Q: The target is a helix-turn-helix transcriptional regulator from Leuconostoc: MKVTLKALRANFNLNQHEMARIVGISKRTWQNYEQGKTVPSTAVLRNIETYFNVSYDELIFCSGKQFSRNKDPVIHHIES

The starting antibody Fv, numbered sequentially along each chain, is: VH: QVQLQESGPGLVKPSQTLSLTCSFSGFSLSKLSDPIGWIRQPSGKGLEWLAYILKLGIAYYNPSLKSRLTISKDTSKNQVSLKITSVTAADTAVYFCARISSEDHSYWGQGTLVTVSS VL: DIQMTQSTSSLSASVGDRVTITCRASQRVDNLLAWYQQKPGKAVKLLIYYASKLKSGVPSRFSGSGSGTDYTLTISSLQQEDFATYFCQQDESPPLTFGQGTKLEIK

Predicted structure:
């Protein structure tokens, strides 16, 4: 089952600030990831995989800058 | 009433391992999402964060001391512990544990003095 | 890392004075800034969280203000019990970092 970063965070009952602390980044950086403004770095992705026991292949990343109808952009990750 | 209490050895010899324990009352570590951390203050100097432990047991360490630090959480005892290996005189400080919140739930212990001396 | 700077390390004042203590961040901290009071041998106390919100039970003579990189703690009428060290702390970006403190002394 594939999940967004927002859904992953909600599944662990974390707010954005708590999630950012766990992942080791600023609250603003995490918010940008959830909004699809930026994509997590390789180092951040490894932290997410390790800490939440998920595979990169189970994550859906979205970019709202080009074709989104809302603030949760949808792209399929091409690095898998 | 929320309280945090540090416990430590007082005096440690150089090259030994410093072990510190923080005990909590007024809340349960098993339900907590706030960071629990260790901060130290050498005499007359500023605060230096050392480590904090988060929900899911994830730990973060000050990079300048990373190889020497281990933080752990024991939810059954409601305690958080810190170990610092290979201590020197530079590790002499007052050691605080703290619960850090972005809201009004930040609490600190009274601190415990640790002196590293031969 | 975000460095927190308190340019004044020591301040002398009298009971009844208005006192302002400043804190500057090396990067914007989006109001994720706390002020603490430290007295020797006592637990550190939270005064202000989220830059300007007063912790429950803290006297109203304490207030916080600022935004972006520049923040202040104000004590509107200094009391005997307010002589202590005050420091700021940011929680915008890991690692958590602290100002070095401003010691408020009796004149």
């Amino acid at each position: 089952m594939k999940v967004t970063l927002k859904a992953l965070r909600a599944n662990f009952n974390l707010n954005q600030h708590e999630m950012a602390r766990i992942v080791g980044i600023s609250k603003r950086t995490w918010q940008n990831y959830e909004q699809g403004k930026t994509v997590p770095s390789t180092a951040v992705l490894r932290n997410i995989e390790t800490y939440f026991n998920v595979s990169y292949d189970e994550l859906i990343f979205c970019s709202g800058k080009q074709f989104s109808r809302n603030k949760d952009p949808v792209i399929h990750h091409i690095e898998s | 009433q929320v309280q945090l209490q540090e416990s430590g050895p007082g005096l440690v010899k150089p090259s030994q391992t410093l072990s510190l324990t923080c005990s909590f009352s007024g809340f349960s570590l098993s339900k907590l999402s706030d960071p629990i951390g260790w901060i130290r203050q050498p005499s007359g100097k500023g605060l230096e964060w050392l480590a904090y432990i988060l929900k899911l047991g994830i730990a973060y360490y000050n990079p300048s001391l990373k190889s020497r630090l281990t933080i752990s959480k024991d939810t059954s005892k409601n305690q958080v512990s810190l170990k610092i290996t290979s201590v020197t005189a530079a590790d002499t400080a007052v050691y605080f544990c703290a619960r850090i919140s972005s809201e009004d739930h930040s609490y600190w212990g009274q601190g415990t003095l640790v002196t590293v001396s031969s | 890392d975000i460095q927190m700077t308190q340019s004044t390390s020591s301040l002398s004042a009298s009971v009844g004075d208005r006192v302002t203590i400043t804190c500057r961040a090396s990067q914007r901290v989006d109001n994720l800034l706390a002020w603490y009071q430290q007295k020797p041998g006592k637990a550190v106390k939270l005064l202000i969280y989220y830059a300007s919100k007063l912790k429950s039970g803290v006297p109203s003579r304490f207030s916080g203000s600022g935004s972006g990189t520049d923040y202040t703690l104000t004590i509107s009428s200094l009391q005997q019990e307010d002589f202590a060290t005050y420091f700021c702390q940011q929680d915008e970006s890991p690692p958590l970092t602290f100002g070095q403190g401003t010691k408020l002394e009796i004149k």

A: Every structure and outcome here is a model's prediction rather than an experimental measurement.

Q: Would VH p.Pro35Leu, VH p.Gly57Asp and VL p.Ser93Pro together hurt the binder's grip?

A: No, predicted binding holds steady, so the starting design remains the baseline. VH Leu35 rests against target Arg21 as proline does, VH Asp57 finds no lasting partner, and VL position 93 shifts from target Ser26 to Ile25. VH Lys55 gains contacts, including a salt bridge to target Glu18, perhaps offsetting those VL Leu32 and Asp91 lose with target His17.

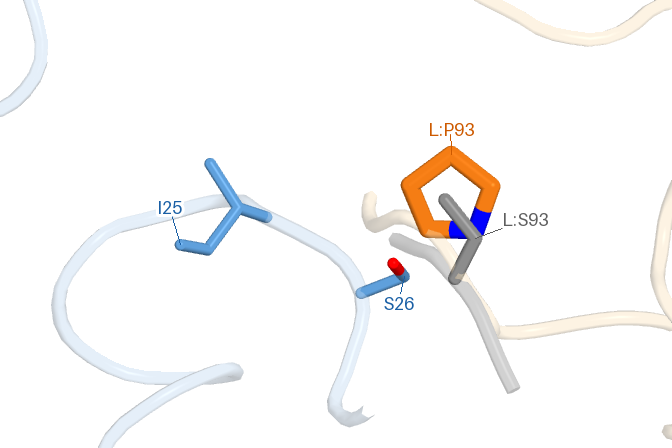
VL p.Ser93Pro beside target Ile25 and Ser26, with the old side chain gray, the new one orange and target residues blue. Throughout, dashed lines are the polar contacts of just the one model drawn; a bond that most other predictions lack is treated as absent in the text.

Q: Sort VL p.Leu32Asn into one of three bins: stronger binder, weaker binder, or no change.

A: No change is predicted, and leucine stays. Leucine lies against target His17 and Lys27, while the polar asparagine keeps only His17. The hydrophobic contact with target Lys27 seems to add little.

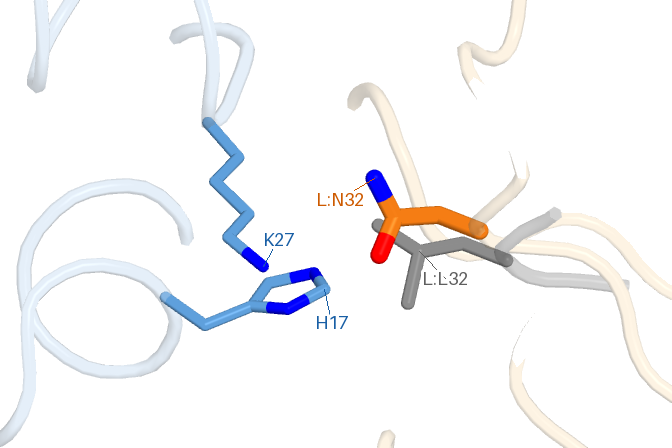
VL p.Leu32Asn with target His17 and Lys27.

Q: I only have budget for candidates that improve binding. Does VH p.Ser33Val qualify?

A: It doesn't; predicted binding goes down. The serine grazes target Glu18 and Arg21. The candidate cannot be placed reliably, so its contacts are unknown, but a branched, nonpolar group may suit this charged spot less than a small hydroxyl.

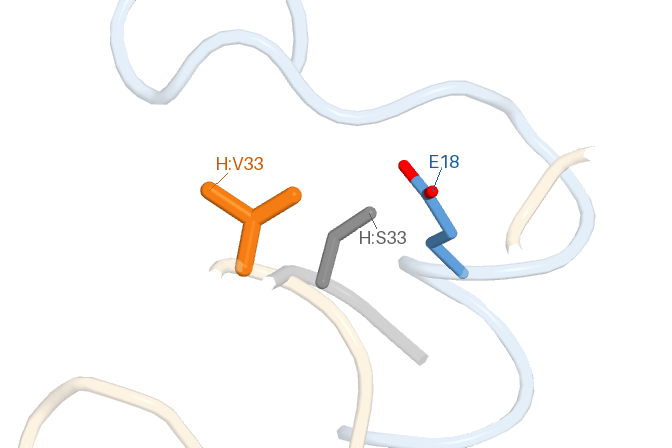
VH p.Ser33Val overlaid on the baseline pose, near target Glu18.

Q: Would VH p.Ser33Tyr loosen the binder's hold?

A: Yes, it is expected to weaken binding, again without a trustworthy pose. Tyrosine keeps a hydroxyl but carries it on a large ring, which suggests that size matters beside target Glu18 and Arg21. Serine stays.

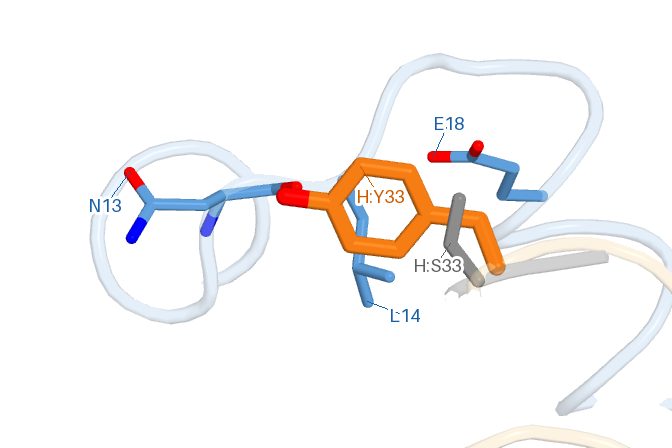
VH p.Ser33Tyr overlaid on the baseline pose, with target Asn13, Leu14 and Glu18.

Q: Where does VH p.Glu103Lys belong: stronger, weaker or unchanged?

A: Stronger, by prediction, and it becomes the baseline. The CDR-H3 glutamate has no stable partner, whereas lysine forms a salt bridge with target Glu18. The VH Ile100 backbone also gains a hydrogen bond to target Arg21, though VL Ser93 and Pro94 ease away from target Ser26 and Gly24. The benefit may come from removing a negative charge near target Glu18 as well as from the bridge.

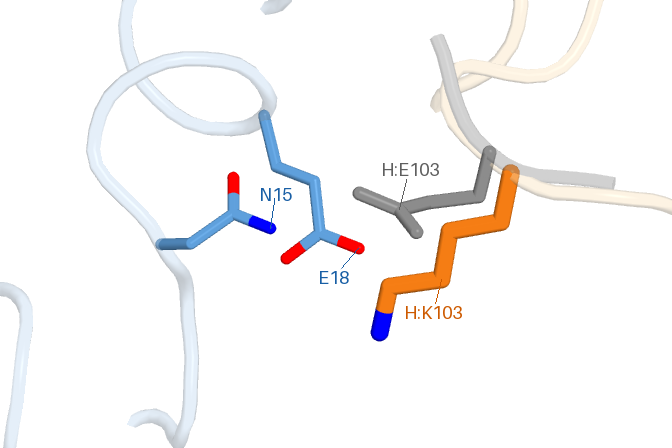
VH p.Glu103Lys with target Asn15 and Glu18, the earlier binder overlaid on the candidate's pose.

Q: Does VH p.Ile58Gly with VL p.Leu32Tyr earn a place in my budget?

A: It doesn't; predicted binding falls sharply. In the baseline, VH Ile58 brushes target Ile22 and Asn47, and VL Leu32 sits against target His17 and Lys27. The candidate has no dependable pose, and this pair alone cannot show which mutation is responsible.

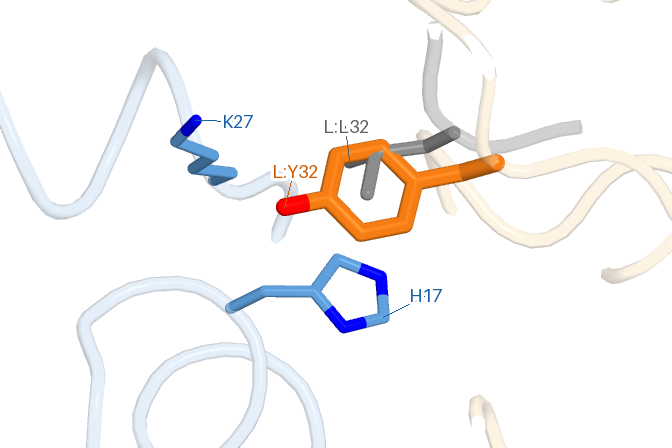
VL p.Leu32Tyr with target His17 and Lys27.

Q: Would VL p.Ser93Gly hurt the grip?

A: Yes, modelled binding weakens, and the baseline stands. Both residues only skim target Ser26, so the contacts don't explain the drop. Glycine's flexibility might unsettle CDR-L3 in this particular baseline.

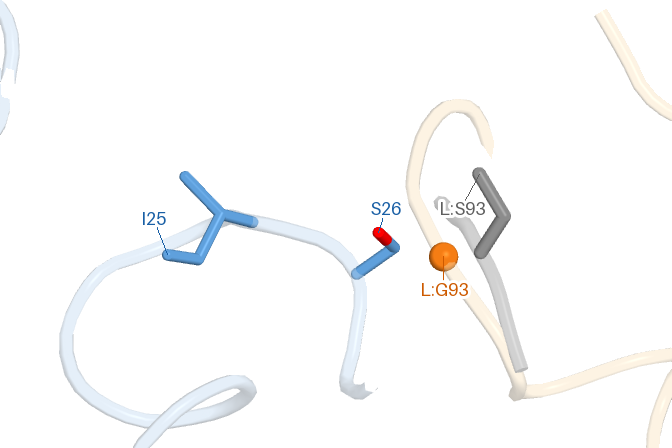
VL p.Ser93Gly beside target Ile25 and Ser26.

Q: Which bin takes VH p.Ser101His with VL p.Asp30Tyr: stronger, weaker or no change?

A: Much weaker, in the prediction, so neither is kept. VH Ser101 lightly touches target Arg21, and VL Asp30 forms a salt bridge with target Arg28. Neutral tyrosine cannot replace that charge pair, and histidine might crowd target Arg21. With the pose uncertain and both changed together, neither can be singled out.

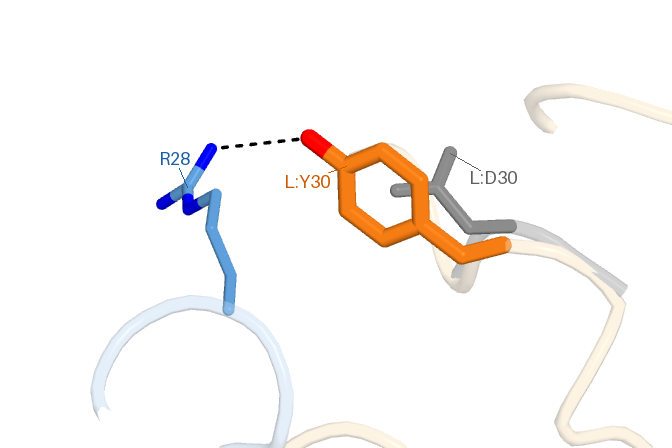
VL p.Asp30Tyr with target Arg28.

Q: Does VH p.Ile58Gly alone qualify as an improvement?

A: It doesn't; computed binding drops steeply, with no reliable pose. Isoleucine's faint contacts with target Ile22 and Asn47 hardly account for that, so it may support the shape of CDR-H2 in this sequence. This mutation could be enough to explain the drop seen when it is paired with VL p.Leu32Tyr.

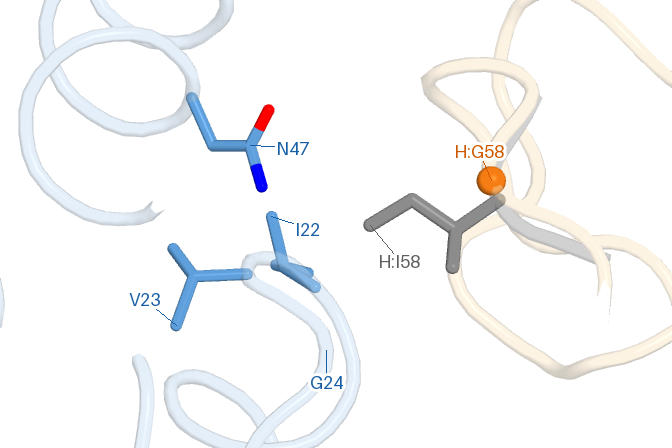
VH p.Ile58Gly with target Ile22, Val23, Gly24 and Asn47.

Q: Would combining VH p.Pro35Ala, VL p.Leu32Tyr and VL p.Ser93Gly weaken the hold?

A: No, it is predicted to improve it, and all three enter the baseline. VL Tyr32 lays a broad aromatic ring against target His17 and Lys27, leucine's former partners. VH Ala35 touches target Arg21 less than proline does, and VL Gly93 just grazes target Ile25 and Ser26. Elsewhere, VH Ser102 gains a hydrogen bond to target His17 and VL Pro94 returns to target Gly24, while hydrogen bonds from VH Ile100 to target Arg21 and from VL Asp91 to target His17 disappear. No single mutation can take the credit. Since the glycine hurts on its own, the combination may let the loops settle differently.

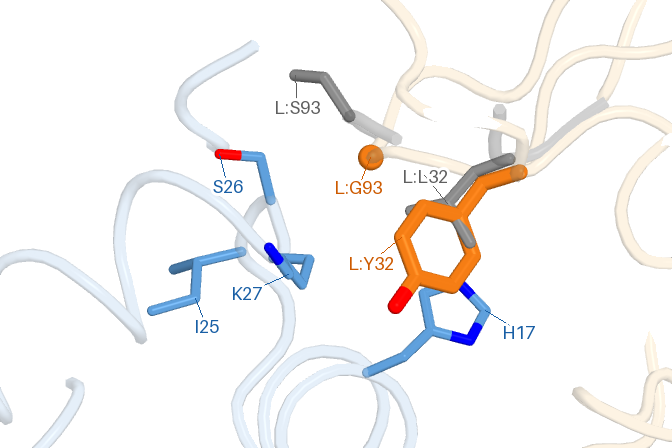
VL p.Leu32Tyr and p.Ser93Gly with target His17, Ile25, Ser26 and Lys27.

Q: How would you sort VH p.Lys103Gly with VL p.Pro95Arg: stronger, weaker or unchanged?

A: Predicted binding is about unchanged, so the baseline stays. By now VH Lys103 only brushes target Glu18. Its glycine replacement makes no lasting contact, nor does either residue at VL position 95. VH Lys31 takes up a salt bridge with target Glu18 and VH Leu32 meets target Ile22, which may balance losses such as VH Tyr52's hydrogen bond to the target Arg21 backbone. Avoiding glutamate at VH position 103 may matter more than having lysine.

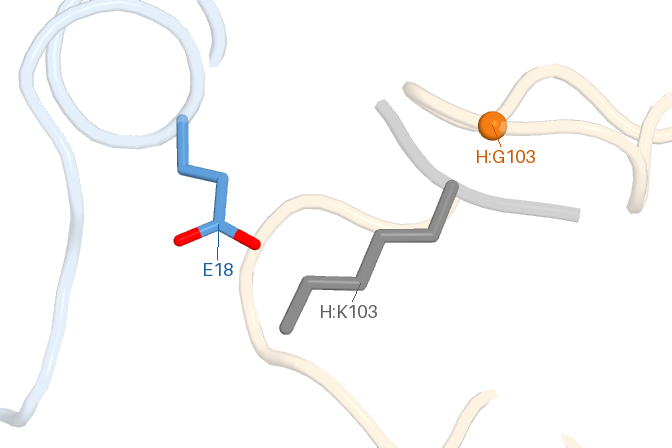
VH p.Lys103Gly near target Glu18.

Q: Is VH p.Ile58Gly with VH p.His105Ala worth my budget?

A: It is; predicted binding goes up, making this the baseline. VH Ile58, which now leans on target Thr50 and Tyr51, gives way to a glycine that scarcely reaches Tyr51. Neither residue at VH position 105 holds a target contact. The gains appear at VH Ser33, which hydrogen-bonds to target Glu18 and nestles against Glu18 and Ile22, while VH Lys55 and VL Asp91 lose packing with target Tyr51 and His17 respectively. Removing bulk may let CDR-H1 sit closer. The same glycine is very costly in the earlier baseline, so its effect seems to depend on VH Ala105, the intervening mutations or both.

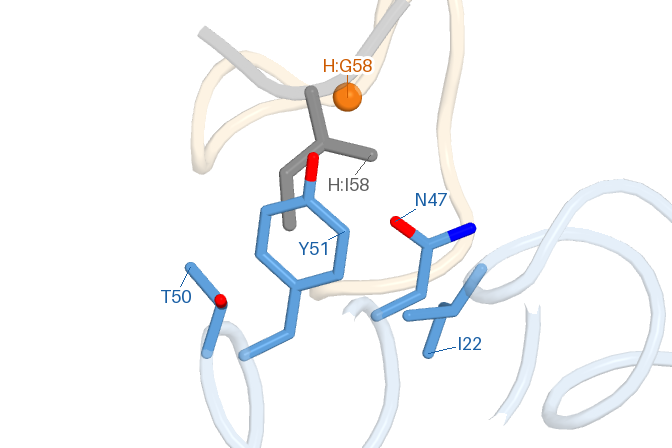
VH p.Ile58Gly with target Ile22, Asn47, Thr50 and Tyr51.

Q: Would VL p.Glu92Ser hurt the binder's grip?

A: Yes, it is expected to weaken binding, so glutamate stays. The backbone-to-backbone hydrogen bond with target Lys27 survives, but the bond to the backbone of target Arg28 goes. Serine is probably too short to reach, and it gives up a negative charge beside two basic target residues.

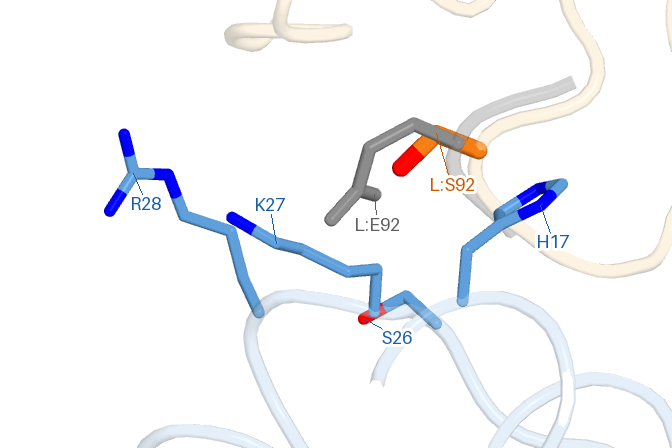
VL p.Glu92Ser with target His17, Ser26, Lys27 and Arg28.

Q: Stronger, weaker or no change for VH p.Leu54Glu, VH p.Ser102Tyr and VL p.Pro94Ile?

A: Far weaker, as modelled, and none is carried forward. VH Glu54 keeps leucine's contact with target Ile22 but loses Arg21, leaving a charge against a hydrophobic side chain. VH Tyr102 lies on target His17 and Glu18, trading serine's hydrogen bond to His17 for one to target Asn15. VL Ile94 holds target Gly24 but lets go of Ile25. VH Ser33 also loses its bond to target Glu18 and its contact with Ile22. Any of these could contribute.

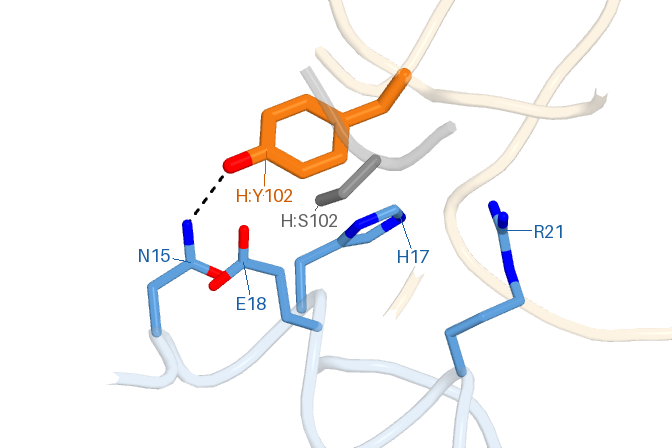
VH p.Ser102Tyr with target Asn15, His17, Glu18 and Arg21.

Q: Does VL p.Tyr32Phe qualify for the budget?

A: It doesn't; predicted binding is flat, and tyrosine stays. Both rings rest on target His17, and phenylalanine also reaches target Lys27. The hydroxyl appears dispensable.

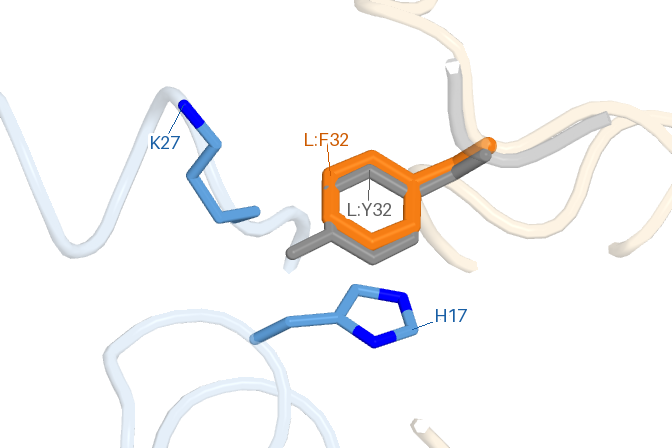
VL p.Tyr32Phe with target His17 and Lys27.

Q: Would VH p.Leu54Tyr with VL p.Arg28Lys loosen the hold?

A: Yes, greatly, by prediction, so the baseline stands. VH Tyr54 still covers target Arg21 and Ile22 and even adds a hydrogen bond to Arg21. But VH Ser33 leaves target Ile22, and VH Tyr52 and Tyr60 lose their bonds to target Arg21 and Asn47 respectively, perhaps displaced by the larger ring. VL Lys28 only grazes target Arg28, losing the backbone hydrogen bond that VL Arg28 makes despite their like charges. Either mutation could be responsible.

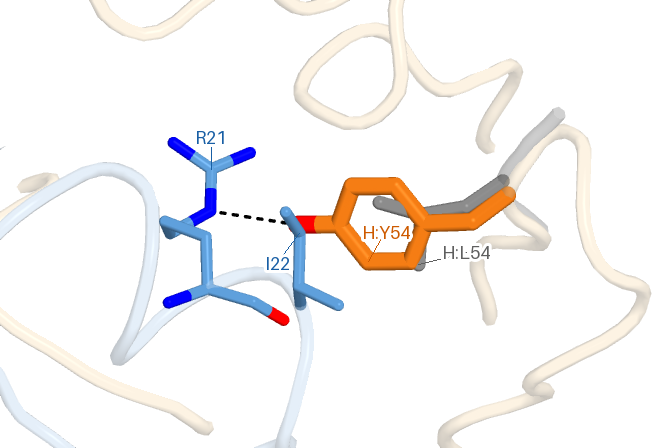
VH p.Leu54Tyr with target Arg21 and Ile22, the baseline binder overlaid on the candidate's pose.

Q: Which of the three bins fits VH p.Tyr60Arg, p.Ile100Pro and p.Ser102Asn together?

A: Much weaker binding is predicted, and all are dropped. In the baseline, VH Tyr60 spreads over target Ile22, Val23 and Gly24 and hydrogen-bonds to the Ile22 backbone and to Asn47. VH Ile100 skims target Arg21, and VH Ser102 bonds to target His17 while touching Glu18. Arginine may be a poor substitute for the flat ring, and proline may distort CDR-H3, but the candidate's pose is too uncertain to tell.

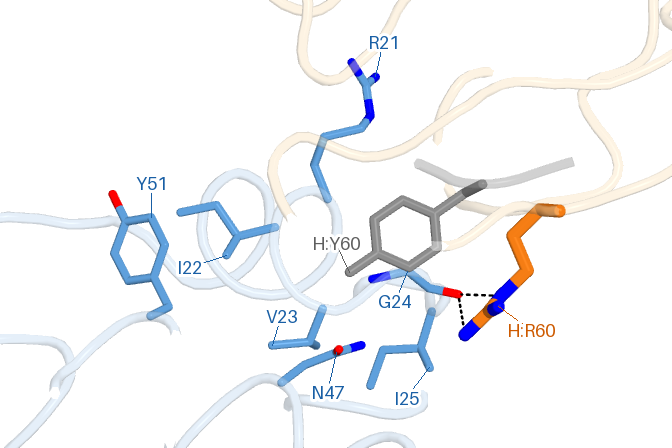
VH p.Tyr60Arg with target Arg21, Ile22, Val23, Gly24, Ile25, Asn47 and Tyr51.

Q: Does the candidate with VH p.Ser33Asp, p.Leu54Gln and p.Tyr60His make my budget?

A: It doesn't; predicted binding goes down. VH Asp33 loses serine's contacts with target Glu18, Arg21 and Ile22, plausibly repelled by Glu18. VH Gln54 keeps leucine's partners, and VH His60 preserves much of tyrosine's role, bonding to the target Gly24 backbone in place of Asn47. VL Asp30 also loses its salt bridge with target Lys27. The contacts point most to the new aspartate, though it is not tested alone.

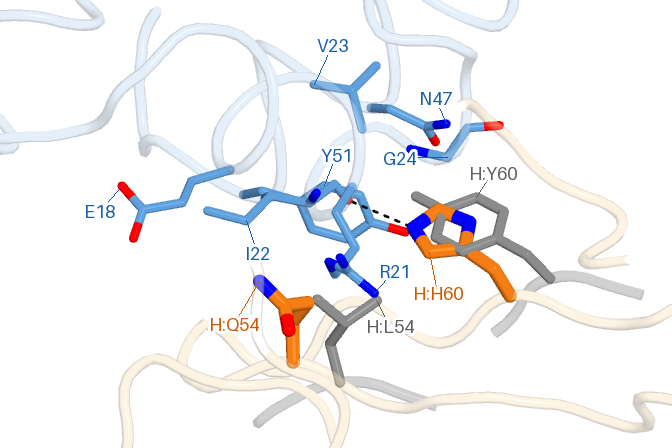
VH p.Tyr60His and p.Leu54Gln with target Glu18, Arg21, Ile22, Val23, Gly24, Asn47 and Tyr51.

Q: Which design comes out best overall?

A: The one carrying VH p.Pro35Ala, p.Ile58Gly, p.Glu103Lys and p.His105Ala, with VL p.Leu32Tyr and p.Ser93Gly. It is predicted to bind far better than the start, and its interface is modelled with confidence. Its sequence is: VH: QVQLQESGPGLVKPSQTLSLTCSFSGFSLSKLSDAIGWIRQPSGKGLEWLAYILKLGGAYYNPSLKSRLTISKDTSKNQVSLKITSVTAADTAVYFCARISSKDASYWGQGTLVTVSS VL: DIQMTQSTSSLSASVGDRVTITCRASQRVDNYLAWYQQKPGKAVKLLIYYASKLKSGVPSRFSGSGSGTDYTLTISSLQQEDFATYFCQQDEGPPLTFGQGTKLEIK

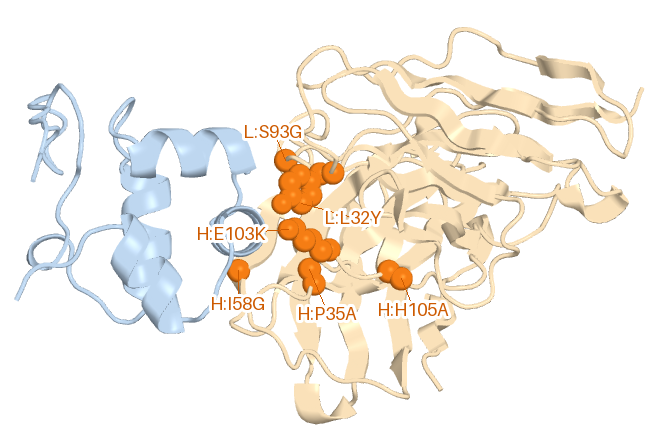
The whole final complex, target pale blue and binder pale orange, with side chains that differ from the start as orange spheres.

Q: What does this target want from a binder?

A: Along the target helix bearing His17, Glu18, Arg21 and Ile22, the predictions favor small hydroxyl side chains at VH Ser33 and Ser102 and a moderately sized hydrophobic one at VH Leu54. VH Tyr52 and the acidic VL Asp91 hold target Arg21. VL position 32 covers target His17 and tolerates several side chains, including either tyrosine or phenylalanine.

From target Ile22 to Ile25, they favor the hydrogen-bonding ring of VH Tyr60 and the compact VL Pro94. At target Lys27 and Arg28, they favor the acidic VL Asp30 and Glu92.

They disfavor bulk at VH position 33, acidic VH residues near target Glu18 and Ile22, and the loss of those VL acids, though several of these lessons rest on combined mutations. Glycine at VH position 58 or VL position 93 is favored only in combination, and is best avoided as a lone change.